# Editing an antibody Fv against a PemK/MazF family toxin

The target, a type II toxin-antitoxin system PemK/MazF family toxin from Bacteroidota (possibly one domain of it): MINQRDIVEVVFDQDFGGNHPAIVISNKLVQEIEGYFVCVMMTSRNHNDEFSFVITDDMVINPMNREHCEARCHLIQFVPTDAIIANNHNNQLKLNSFKDLIRKINDSTFSTEEL

The starting Fv: VH: QVQLQQSGADLVRPGASVKLSCTASGFTLRGQHMHWVKQRPEQGLEWIGRIDVKFGKPKYAPKFQDKATLTADTSSNTAYLQLSSLTSEDTAVYYCGRGFFLKSWGQGTTLTVSS VL: DIVMTQSQKLMSTSVGDRVSITCKASQIIDFLLAWYQQKPGQSPKPLIYLASKRHTGVPDRFTGSGSGTDFTLTINNVQSDDLADYFCLQLYILPLTFGAGTKLELK

Computed backbone of the complex, before any changes:
């Protein structure tokens, strides 16, 4: 079962291969109706830009033991639930940190442009 | 209980077309990937393609691009494989399979193409 | 296309033995490999996914290992019910491709 705020590993695209870590941002109603979820991609690369949401060990249930971890707030995907790799222990972003992530996504990506 | 029930054995003439069916019970096809696999004794198992049922978007192995057409009908919970311009090379057992990682298989449909 | 090679077409064994069936990918596929068992007249039965994870109901004597290009299905304490064909499948890049299979038979 996939829950909001879960950190998962997903197979995104088999045209050239690979899987990638992501944070589930959609609620369970999306999964129940669509069989898909919405997520934001994660990386170990430090971009230090407007889309970087840095994730520290105190923001997650289980320490990830990485030098750097961030969510790429503009890299949002709609992904089938059955494309999740099942061998991960569900790690999760803590609630207050998740609210901060959602705020960052809105501010960095969905702010209204001035013409 | 999750099951995939395939249509019965078929005997057809060269040059005809055939449409094989795979009906799901215990789950809905909506939000699923459905695969089709061909098996011949000398050629082994060959992946024909899959359809992302939510979007009605199939992907095919290059060998089957001009031979096979994958569709799905969510109202009847049934996936279809249409094979065109049949030849003796199309004589095989055809399996449907469920899920991104091909976790469930139908019982198979034997197709015989004979003049 | 990724070629999946099962170099052993036929393996002879005895009940109680330990058998290792190999599968080699023509390029790196990480751990996106599955194993299937097929008995005559039946559809393939899933055994292992993600190289090492057993499907529900698969006995503990079946284990999968490997990553990258070299993969192994190991059957410990072979039972007569385990005599079948075994196929690997790569799930890394389309088109999905199967190994040619390894038949396990009784000595």
């Amino acid at each position: 079962m996939i829950n909001q705020r879960d950190i998962v590993e997903v197979v995104f695209d088999q045209d050239f291969g690979g899987n990638h870590p992501a944070i589930v941002i959609s609620n369970k109603l999306v999964q129940e109706i669509e069989g898909y979820f919405v997520c934001v991609m994660m990386t170990s690369r430090n971009h230090n830009d407007e889309f970087s949401f840095v994730i520290t060990d105190d923001m997650v249930i289980n320490p990830m033991n990485r030098e750097h971890c961030e969510a790429r707030c503009h890299l949002i995907q709609f992904v089938p639930t059955d494309a999740i790799i099942a061998n991960n222990h569900n790690n999760q972003l803590k609630l207050n940190s998740f609210k901060d992530l959602i705020r960052k996504i809105n501010d960095s990506t969905f702010s209204t442009e001035e013409l | 209980q999750v099951q995939l029930q395939q249509s019965g054995a078929d005997l057809v003439r060269p040059g005809a077309s055939v449409k094989l069916s795979c009906t799901a019970s215990g789950f809905t096809l909506r939000g699923q990937h459905m695969h089709w696999v061909k098996q011949r004794p000398e050629q082994g198992l060959e992946w024909i393609g899959r359809i992302d049922v939510k979007f009605g978007k199939p992907k095919y192995a290059p060998k089957f691009q001009d031979k096979a057409t994958l569709t799905a009908d969510t109202s009847s919970n049934t996936a279809y494989l249409q094979l065109s311009s049949l030849t003796s090379e199309d004589t095989a057992v055809y399996y449907c399979g469920r899920g991104f990682f091909l976790k469930s298989w139908g019982q198979g449909t034997t197709l015989t193409v004979s003049s | 296309d990724i070629v999946m090679t099962q170099s052993q077409k036929l393996m002879s064994t005895s009940v109680g033995d330990r058998v290792s069936i190999t599968c080699k990918a023509s390029q790196i596929i990480d751990f996106l490999l599955a194993w299937y068992q097929q008995k005559p007249g039946q559809s393939p039965k899933p055994l292992i996914y993600l190289a090492s994870k057993r499907h529900t109901g698969v006995p503990d004597r079946f284990t999968g290992s490997g990553s990258g290009t070299d993969f192994t299905l190991t059957i410990n304490n072979v039972q007569s019910d385990d005599l079948a064909d075994y196929f690997c499948l790569q799930l890394y890049i389309l088109p999905l491709t199967f190994g040619a299979g390894t038949k396990l038979e009784l000595k």

Numbering is sequential along each chain. The site comprises a target loop spanning V11 to N19, an acidic stretch at E32 to E34 near aromatic Y36 and F78, and a segment from P80 to I85. Every structure and outcome here is predicted, and none is measured.

## Step 1: heavy-chain F100→Y, light-chain K53→N and I93→Y

F100 lies against target V11, Q14, D82 and A83, I93 touches target F16 and G17, and K53 has no steady partner. What happens when all three change?

Result: Predicted binding is weaker. No reliable pose emerges, so contacts cannot explain the loss.

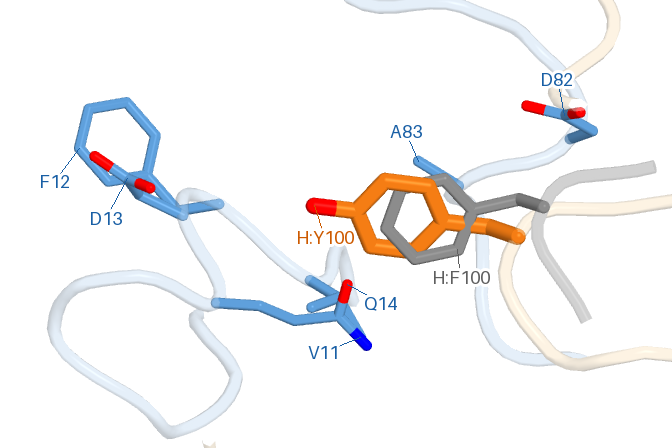
Heavy-chain F100→Y (old side chain gray, new orange) is shown with target V11, Q14, D82 and A83 (blue). Here and below, any dashes link polar atoms that lie close in one sampled model; some don't hold up in repeat predictions, and the text doesn't count them.

## Step 2: heavy-chain G31→K and Q32→N, light-chain Y92→L

G31 grazes target E34 to Y36 and D82, Q32 grazes D82, and Y92 covers target G17 and G18. How do the replacements fare?

Result: The modelled interaction is essentially unchanged, and the edits are dropped. K31 hydrogen-bonds to the target E32 backbone while L92 loses G18, so gains and losses may cancel.

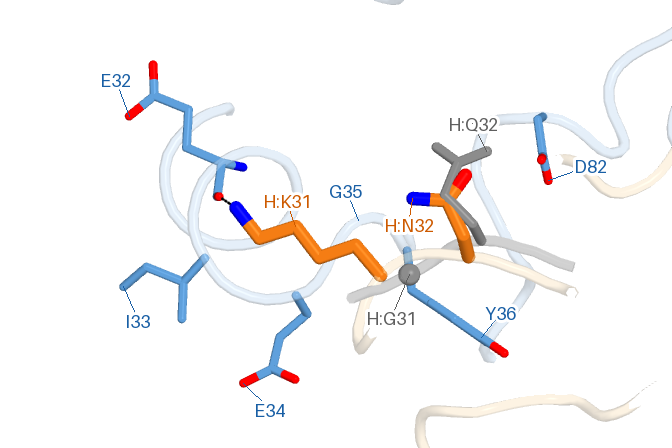
Heavy-chain G31→K and Q32→N appear with target E32 to Y36 and D82.

## Step 3: heavy-chain T28→D and K54→L, light-chain F31→I

K54 touches target Y36 and F78 and makes a salt bridge and hydrogen bond with E34. F31 meets target I85, while T28 has no steady contact. What follows from editing them?

Result: Predicted binding holds level, and the starting design stays. L54 keeps the packing without the polar bonds, and I31 leaves I85. Packing may matter more than charge at position 54.

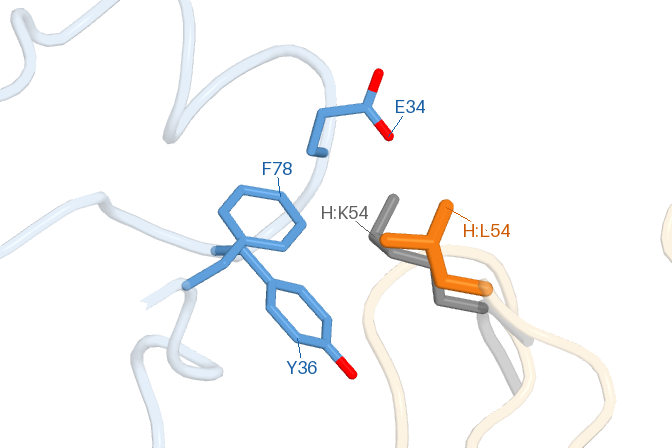
Heavy-chain K54→L is shown with target E34, Y36 and F78.

## Step 4: heavy-chain F100→Y and F101→R, light-chain L32→I

All three original residues touch target V11, and both phenylalanines also meet A83. How does this patch respond?

Result: The predicted effect is strongly negative, with no dependable pose. Burying polar groups against a nonpolar patch is a plausible cost, though no edit is isolated.

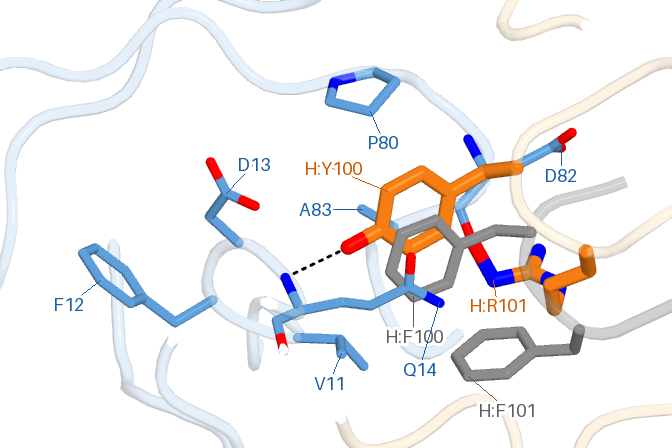
Heavy-chain F100→Y and F101→R appear with target V11, Q14, D82 and A83.

## Step 5: heavy-chain F55→G, light-chain F31→K and K53→R

F55 rests on target Y36 and F78, and F31 on target I85. K53 lacks a regular partner. What does this combination do?

Result: The modelled interaction gets much weaker, and the Fv cannot be placed confidently. Losing two aromatic contacts may be responsible.

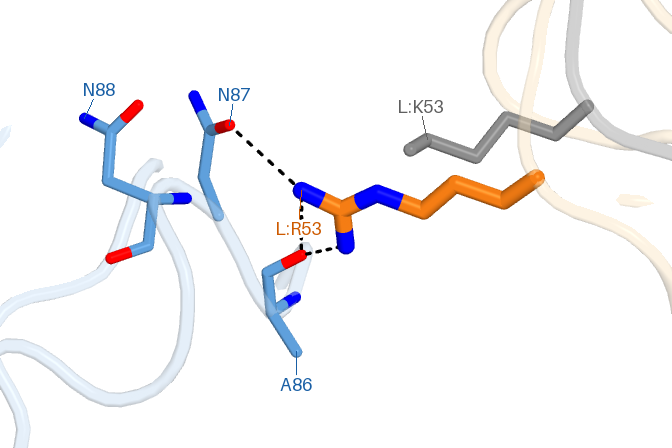
Light-chain K53→R is shown with target A86, N87 and N88.

## Step 6: heavy-chain D52→E

D52 hydrogen-bonds to target Y36. Does lengthening this acid by one carbon matter?

Result: Predicted binding is stronger, and E52 enters the working design. The Y36 bond persists, and heavy-chain R30 gains a hydrogen bond to the target I33 backbone. The extra reach may let neighboring loops settle more comfortably.

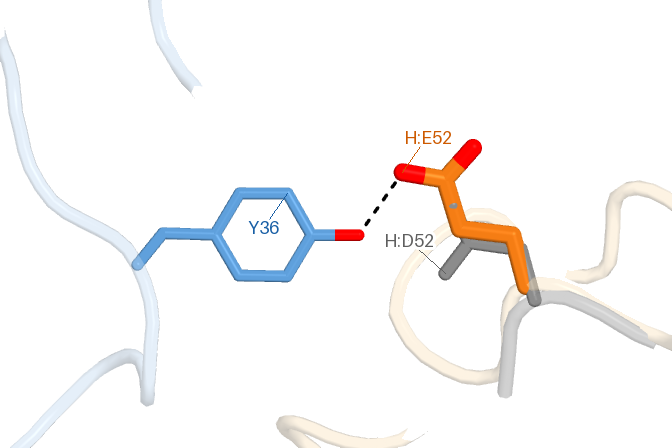
Heavy-chain D52→E appears with target Y36.

## Step 7: light-chain K53→S

In the new working design, K53 touches target A86. What does a short serine do here?

Result: The predicted effect is neutral, and K53 stays. Serine makes no steady contact, suggesting that the A86 contact contributes little.

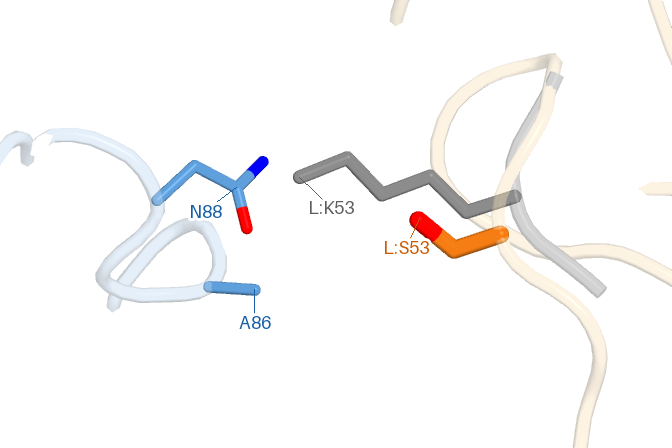
Light-chain K53→S is shown with target A86 and N88.

## Step 8: heavy-chain F101→V

F101 now sits against target V11, A83 and I85. How does a smaller hydrophobic residue compare?

Result: Valine makes predicted binding weaker. It has no steady target contact, light-chain F31 and L32 lose I85, and heavy-chain K54 loses its hydrogen bond to target E34. The ring's bulk probably supports the surrounding interface.

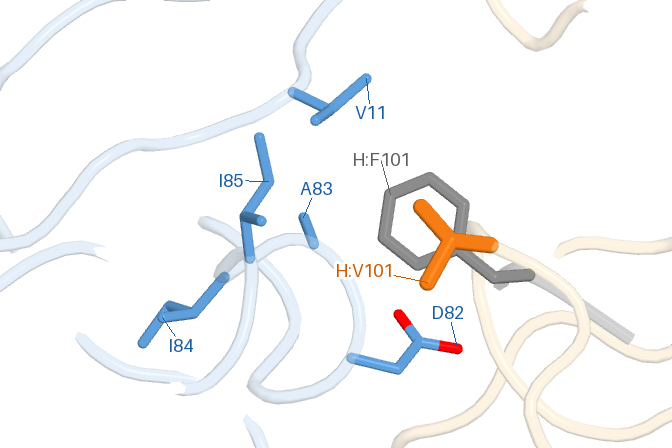
Heavy-chain F101→V appears with target V11, A83 and I85.

## Step 9: light-chain L91→F

The L91 backbone hydrogen-bonds to target Q14. What does an aromatic side chain change?

Result: Predicted binding stays about the same, and leucine is kept. The bond survives, as is reasonable for one made by the backbone.

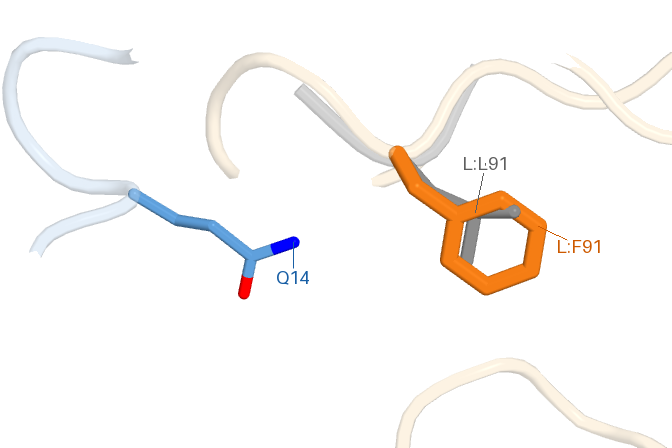
Light-chain L91→F is shown with target Q14.

## Step 10: light-chain D30→N, L50→P and L91→Q

D30 only brushes target N19, L50 touches target I85, and L91 has its backbone bond to Q14. What do two amides and a proline bring?

Result: The modelled interaction gets much stronger, and all three edits are kept. N30 hydrogen-bonds to N19, while P50 and Q91 preserve the earlier contacts. Light-chain L32 and I93 gain target V11 and D15 respectively, while heavy-chain H33 and F101 lose P80 and I85. The light chain may seat better, but the credit cannot be divided.

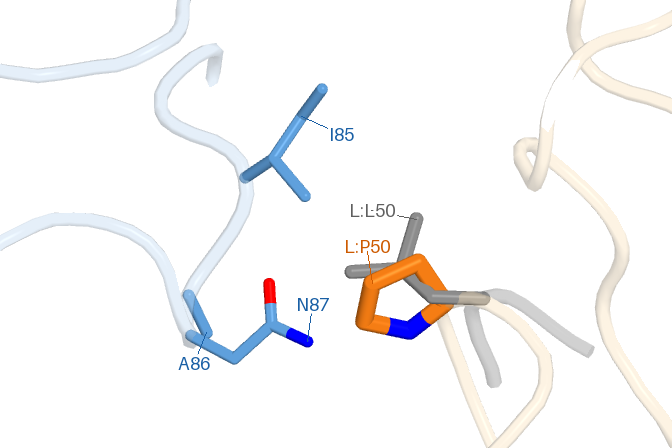
Light-chain L50→P appears with target I85, A86 and N87.

## Step 11: light-chain N30→R

N30 hydrogen-bonds to target N19. How does a long, positive side chain compare?

Result: The predicted effect is negative, although R30 keeps that bond and adds a salt bridge to target E9. Light-chain packing against target V11, D15 and G18 is lost, suggesting that accommodating arginine shifts the Fv.

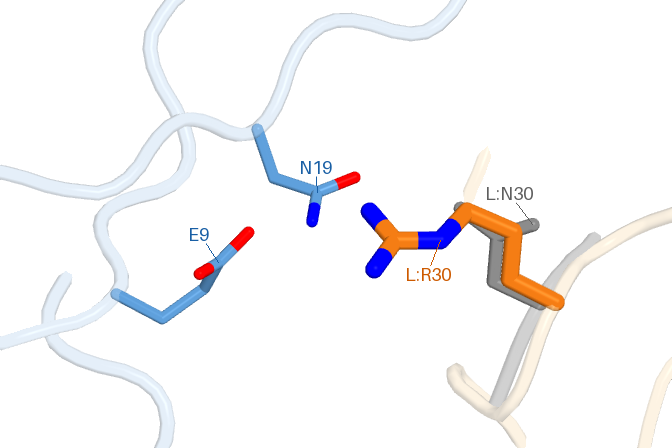
Light-chain N30→R is shown with target E9 and N19.

## Step 12: light-chain L94→F

L94 lies against target Q14, and their backbones share a hydrogen bond. Does more bulk matter?

Result: Little changes in predicted binding, so L94 remains. Phenylalanine keeps both contacts and also reaches target D15, apparently without net benefit.

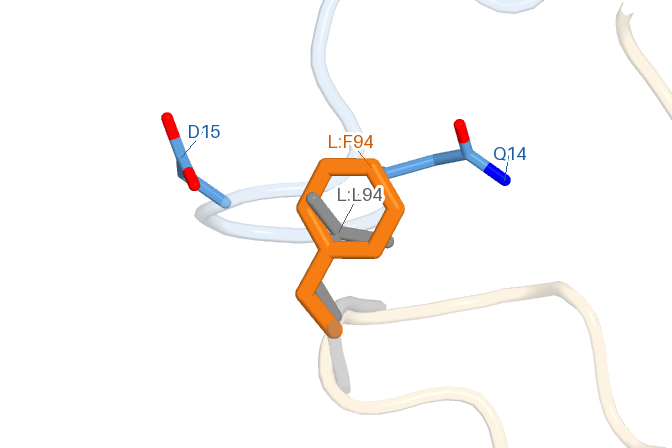
Light-chain L94→F appears with target Q14 and D15.

## Step 13: heavy-chain G99→L and F100→Y, light-chain I93→V

G99 skims target D82, F100 meets target V11, Q14, D82 and A83, and I93 spans target D15 to G17. What is the combined effect?

Result: Predicted binding is much weaker. Y100 hydrogen-bonds to Q14 but loses V11, A83 and its backbone bond to D82. V93 retains only G17, and L99 finds no steady partner. Lost packing probably outweighs the new bond, though any of the edits could contribute.

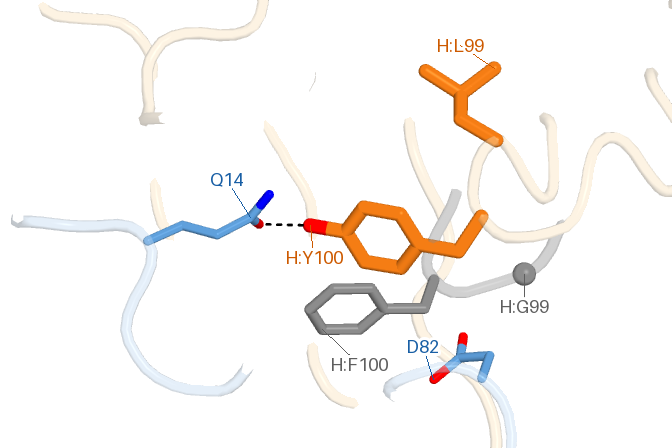
Heavy-chain G99→L and F100→Y appear with target Q14 and D82, the old binder overlaid on the new pose.

## Step 14: heavy-chain F100→W

F100 bridges target V11 and Q14 on one side and D82 and A83 on the other. How does a larger ring fare?

Result: The modelled interaction gets weaker. W100 adds target F12 and P80 and a hydrogen bond to the V11 backbone, but heavy-chain F55 loses target Y36. The contacts do not clearly explain the decline.

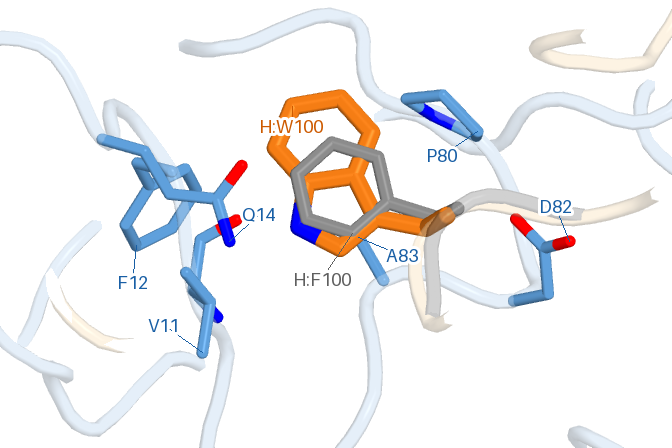
Heavy-chain F100→W is shown with target V11, F12, Q14, P80, D82 and A83.

## Step 15: heavy-chain G31→K and Q32→K, light-chain F31→I

G31 lightly touches target E34 to Y36, Q32 grazes target D82, and F31 rests on target I85. What comes of these edits?

Result: The predicted effect is positive, and all three join the working design. K31 hydrogen-bonds to the target E32 backbone, K32 forms a salt bridge with D82, and I31 scarcely reaches I85. Since G31→K and F31→I appeared in neutral combinations, the salt bridge is a plausible cause, but it is not tested alone.

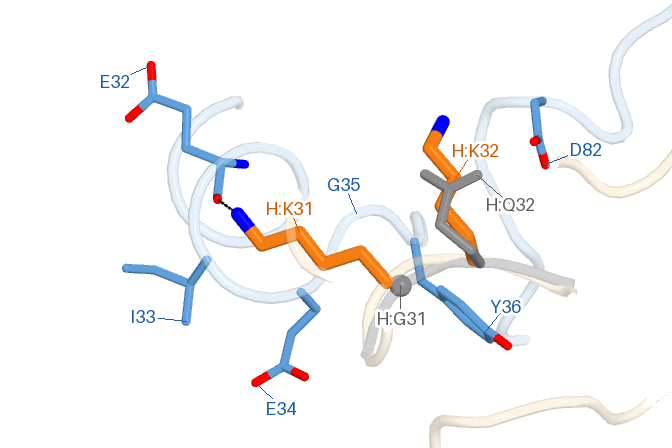
Heavy-chain G31→K and Q32→K appear with target E32 to Y36 and D82.

## Step 16: heavy-chain K59→P, light-chain Y92→H and L94→F

K59 forms a salt bridge with target D15, Y92 covers target G17 and G18, and L94 holds target Q14. How does the design respond?

Result: Predicted binding is far weaker, with no trustworthy pose. L94→F alone was neutral earlier, which points toward the other two edits. Proline removes a charge and may distort the backbone.

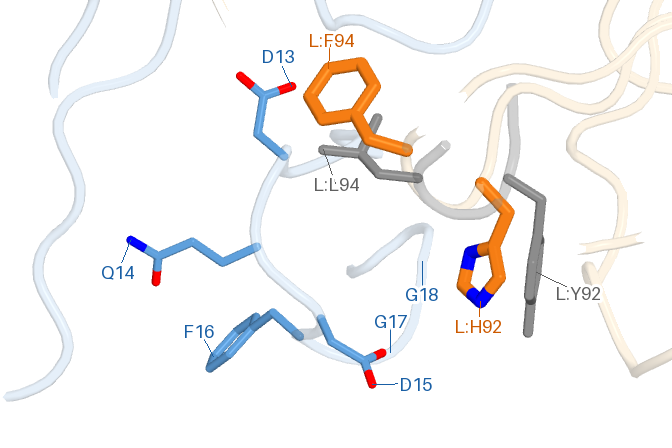
Light-chain Y92→H and L94→F are shown with target D13 to G18.

## Step 17: light-chain Q91→T

Q91 bonds to target Q14 through its backbone. What happens with a shorter polar residue?

Result: The predicted effect is strongly negative. That bond remains, but heavy-chain F100 loses target A83 and its bond to D82, and heavy-chain F101 loses V11. Unlike leucine, phenylalanine and glutamine, threonine branches next to the backbone, which may disturb the adjacent heavy-chain loop.

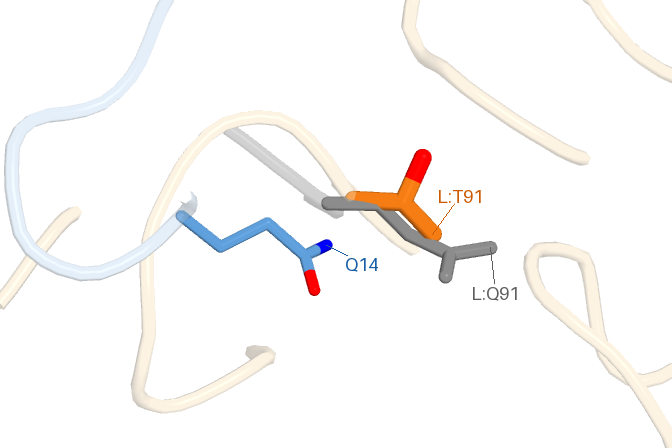
Light-chain Q91→T appears with target Q14.

## Step 18: light-chain L32→F, Y92→Q and L94→S

L32 touches target V11 and I85, Y92 lies over target G17 and G18, and L94 meets target Q14. What do these replacements yield?

Result: The modelled interaction gets far weaker. F32 adds target N19 and S94 keeps Q14, but Q92 loses G18, and light-chain I93 loses target D15 and F16. A looser hold on this target loop is a likely cause.

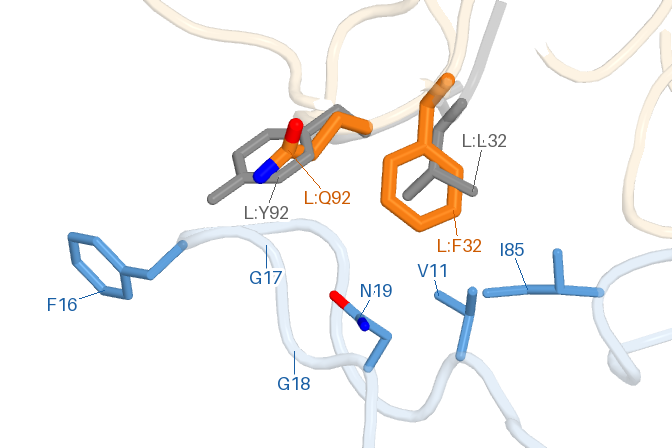
Light-chain L32→F and Y92→Q are shown with target V11, F16 to N19 and I85.

## The final design

The best design carries the edits of steps 6, 10 and 15: VH: QVQLQQSGADLVRPGASVKLSCTASGFTLRKKHMHWVKQRPEQGLEWIGRIEVKFGKPKYAPKFQDKATLTADTSSNTAYLQLSSLTSEDTAVYYCGRGFFLKSWGQGTTLTVSS VL: DIVMTQSQKLMSTSVGDRVSITCKASQIINILLAWYQQKPGQSPKPLIYPASKRHTGVPDRFTGSGSGTDFTLTINNVQSDDLADYFCLQQYILPLTFGAGTKLELK

With heavy-chain G31→K, Q32→K and D52→E and light-chain D30→N, F31→I, L50→P and L91→Q, its predicted binding is far stronger than at the start, and its interface is confidently modelled.

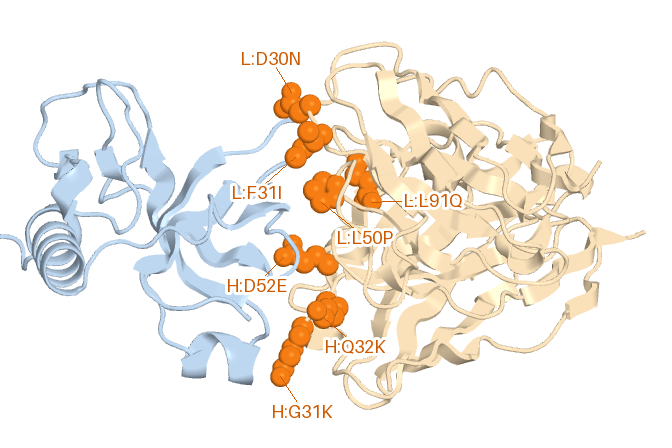
The final complex shows the target in pale blue, the binder in pale orange and the changed side chains as orange spheres.

## What this target wants from a binder

The predictions favor phenylalanines at heavy-chain 100 and 101 over target V11 and A83. Around this core, they favor heavy-chain K31 and K32 facing the acidic surface at target E34 and D82, and heavy-chain E52 reaching target Y36. Heavy-chain 54 and 55 appear to need enough bulk to cover target F78.

Along the target loop, the favored arrangement has light-chain N30 bonding to N19, the backbones of light-chain Q91 and L94 holding Q14, light-chain Y92 and I93 covering D15 to G18, and heavy-chain K59 pairing with D15.

The predictions argue against heavy-chain W100 or V101 and light-chain R30 or T91, and every combination containing heavy-chain Y100 loses ground. Extra contacts alone do not ensure stronger predicted binding, especially when they cost packing elsewhere.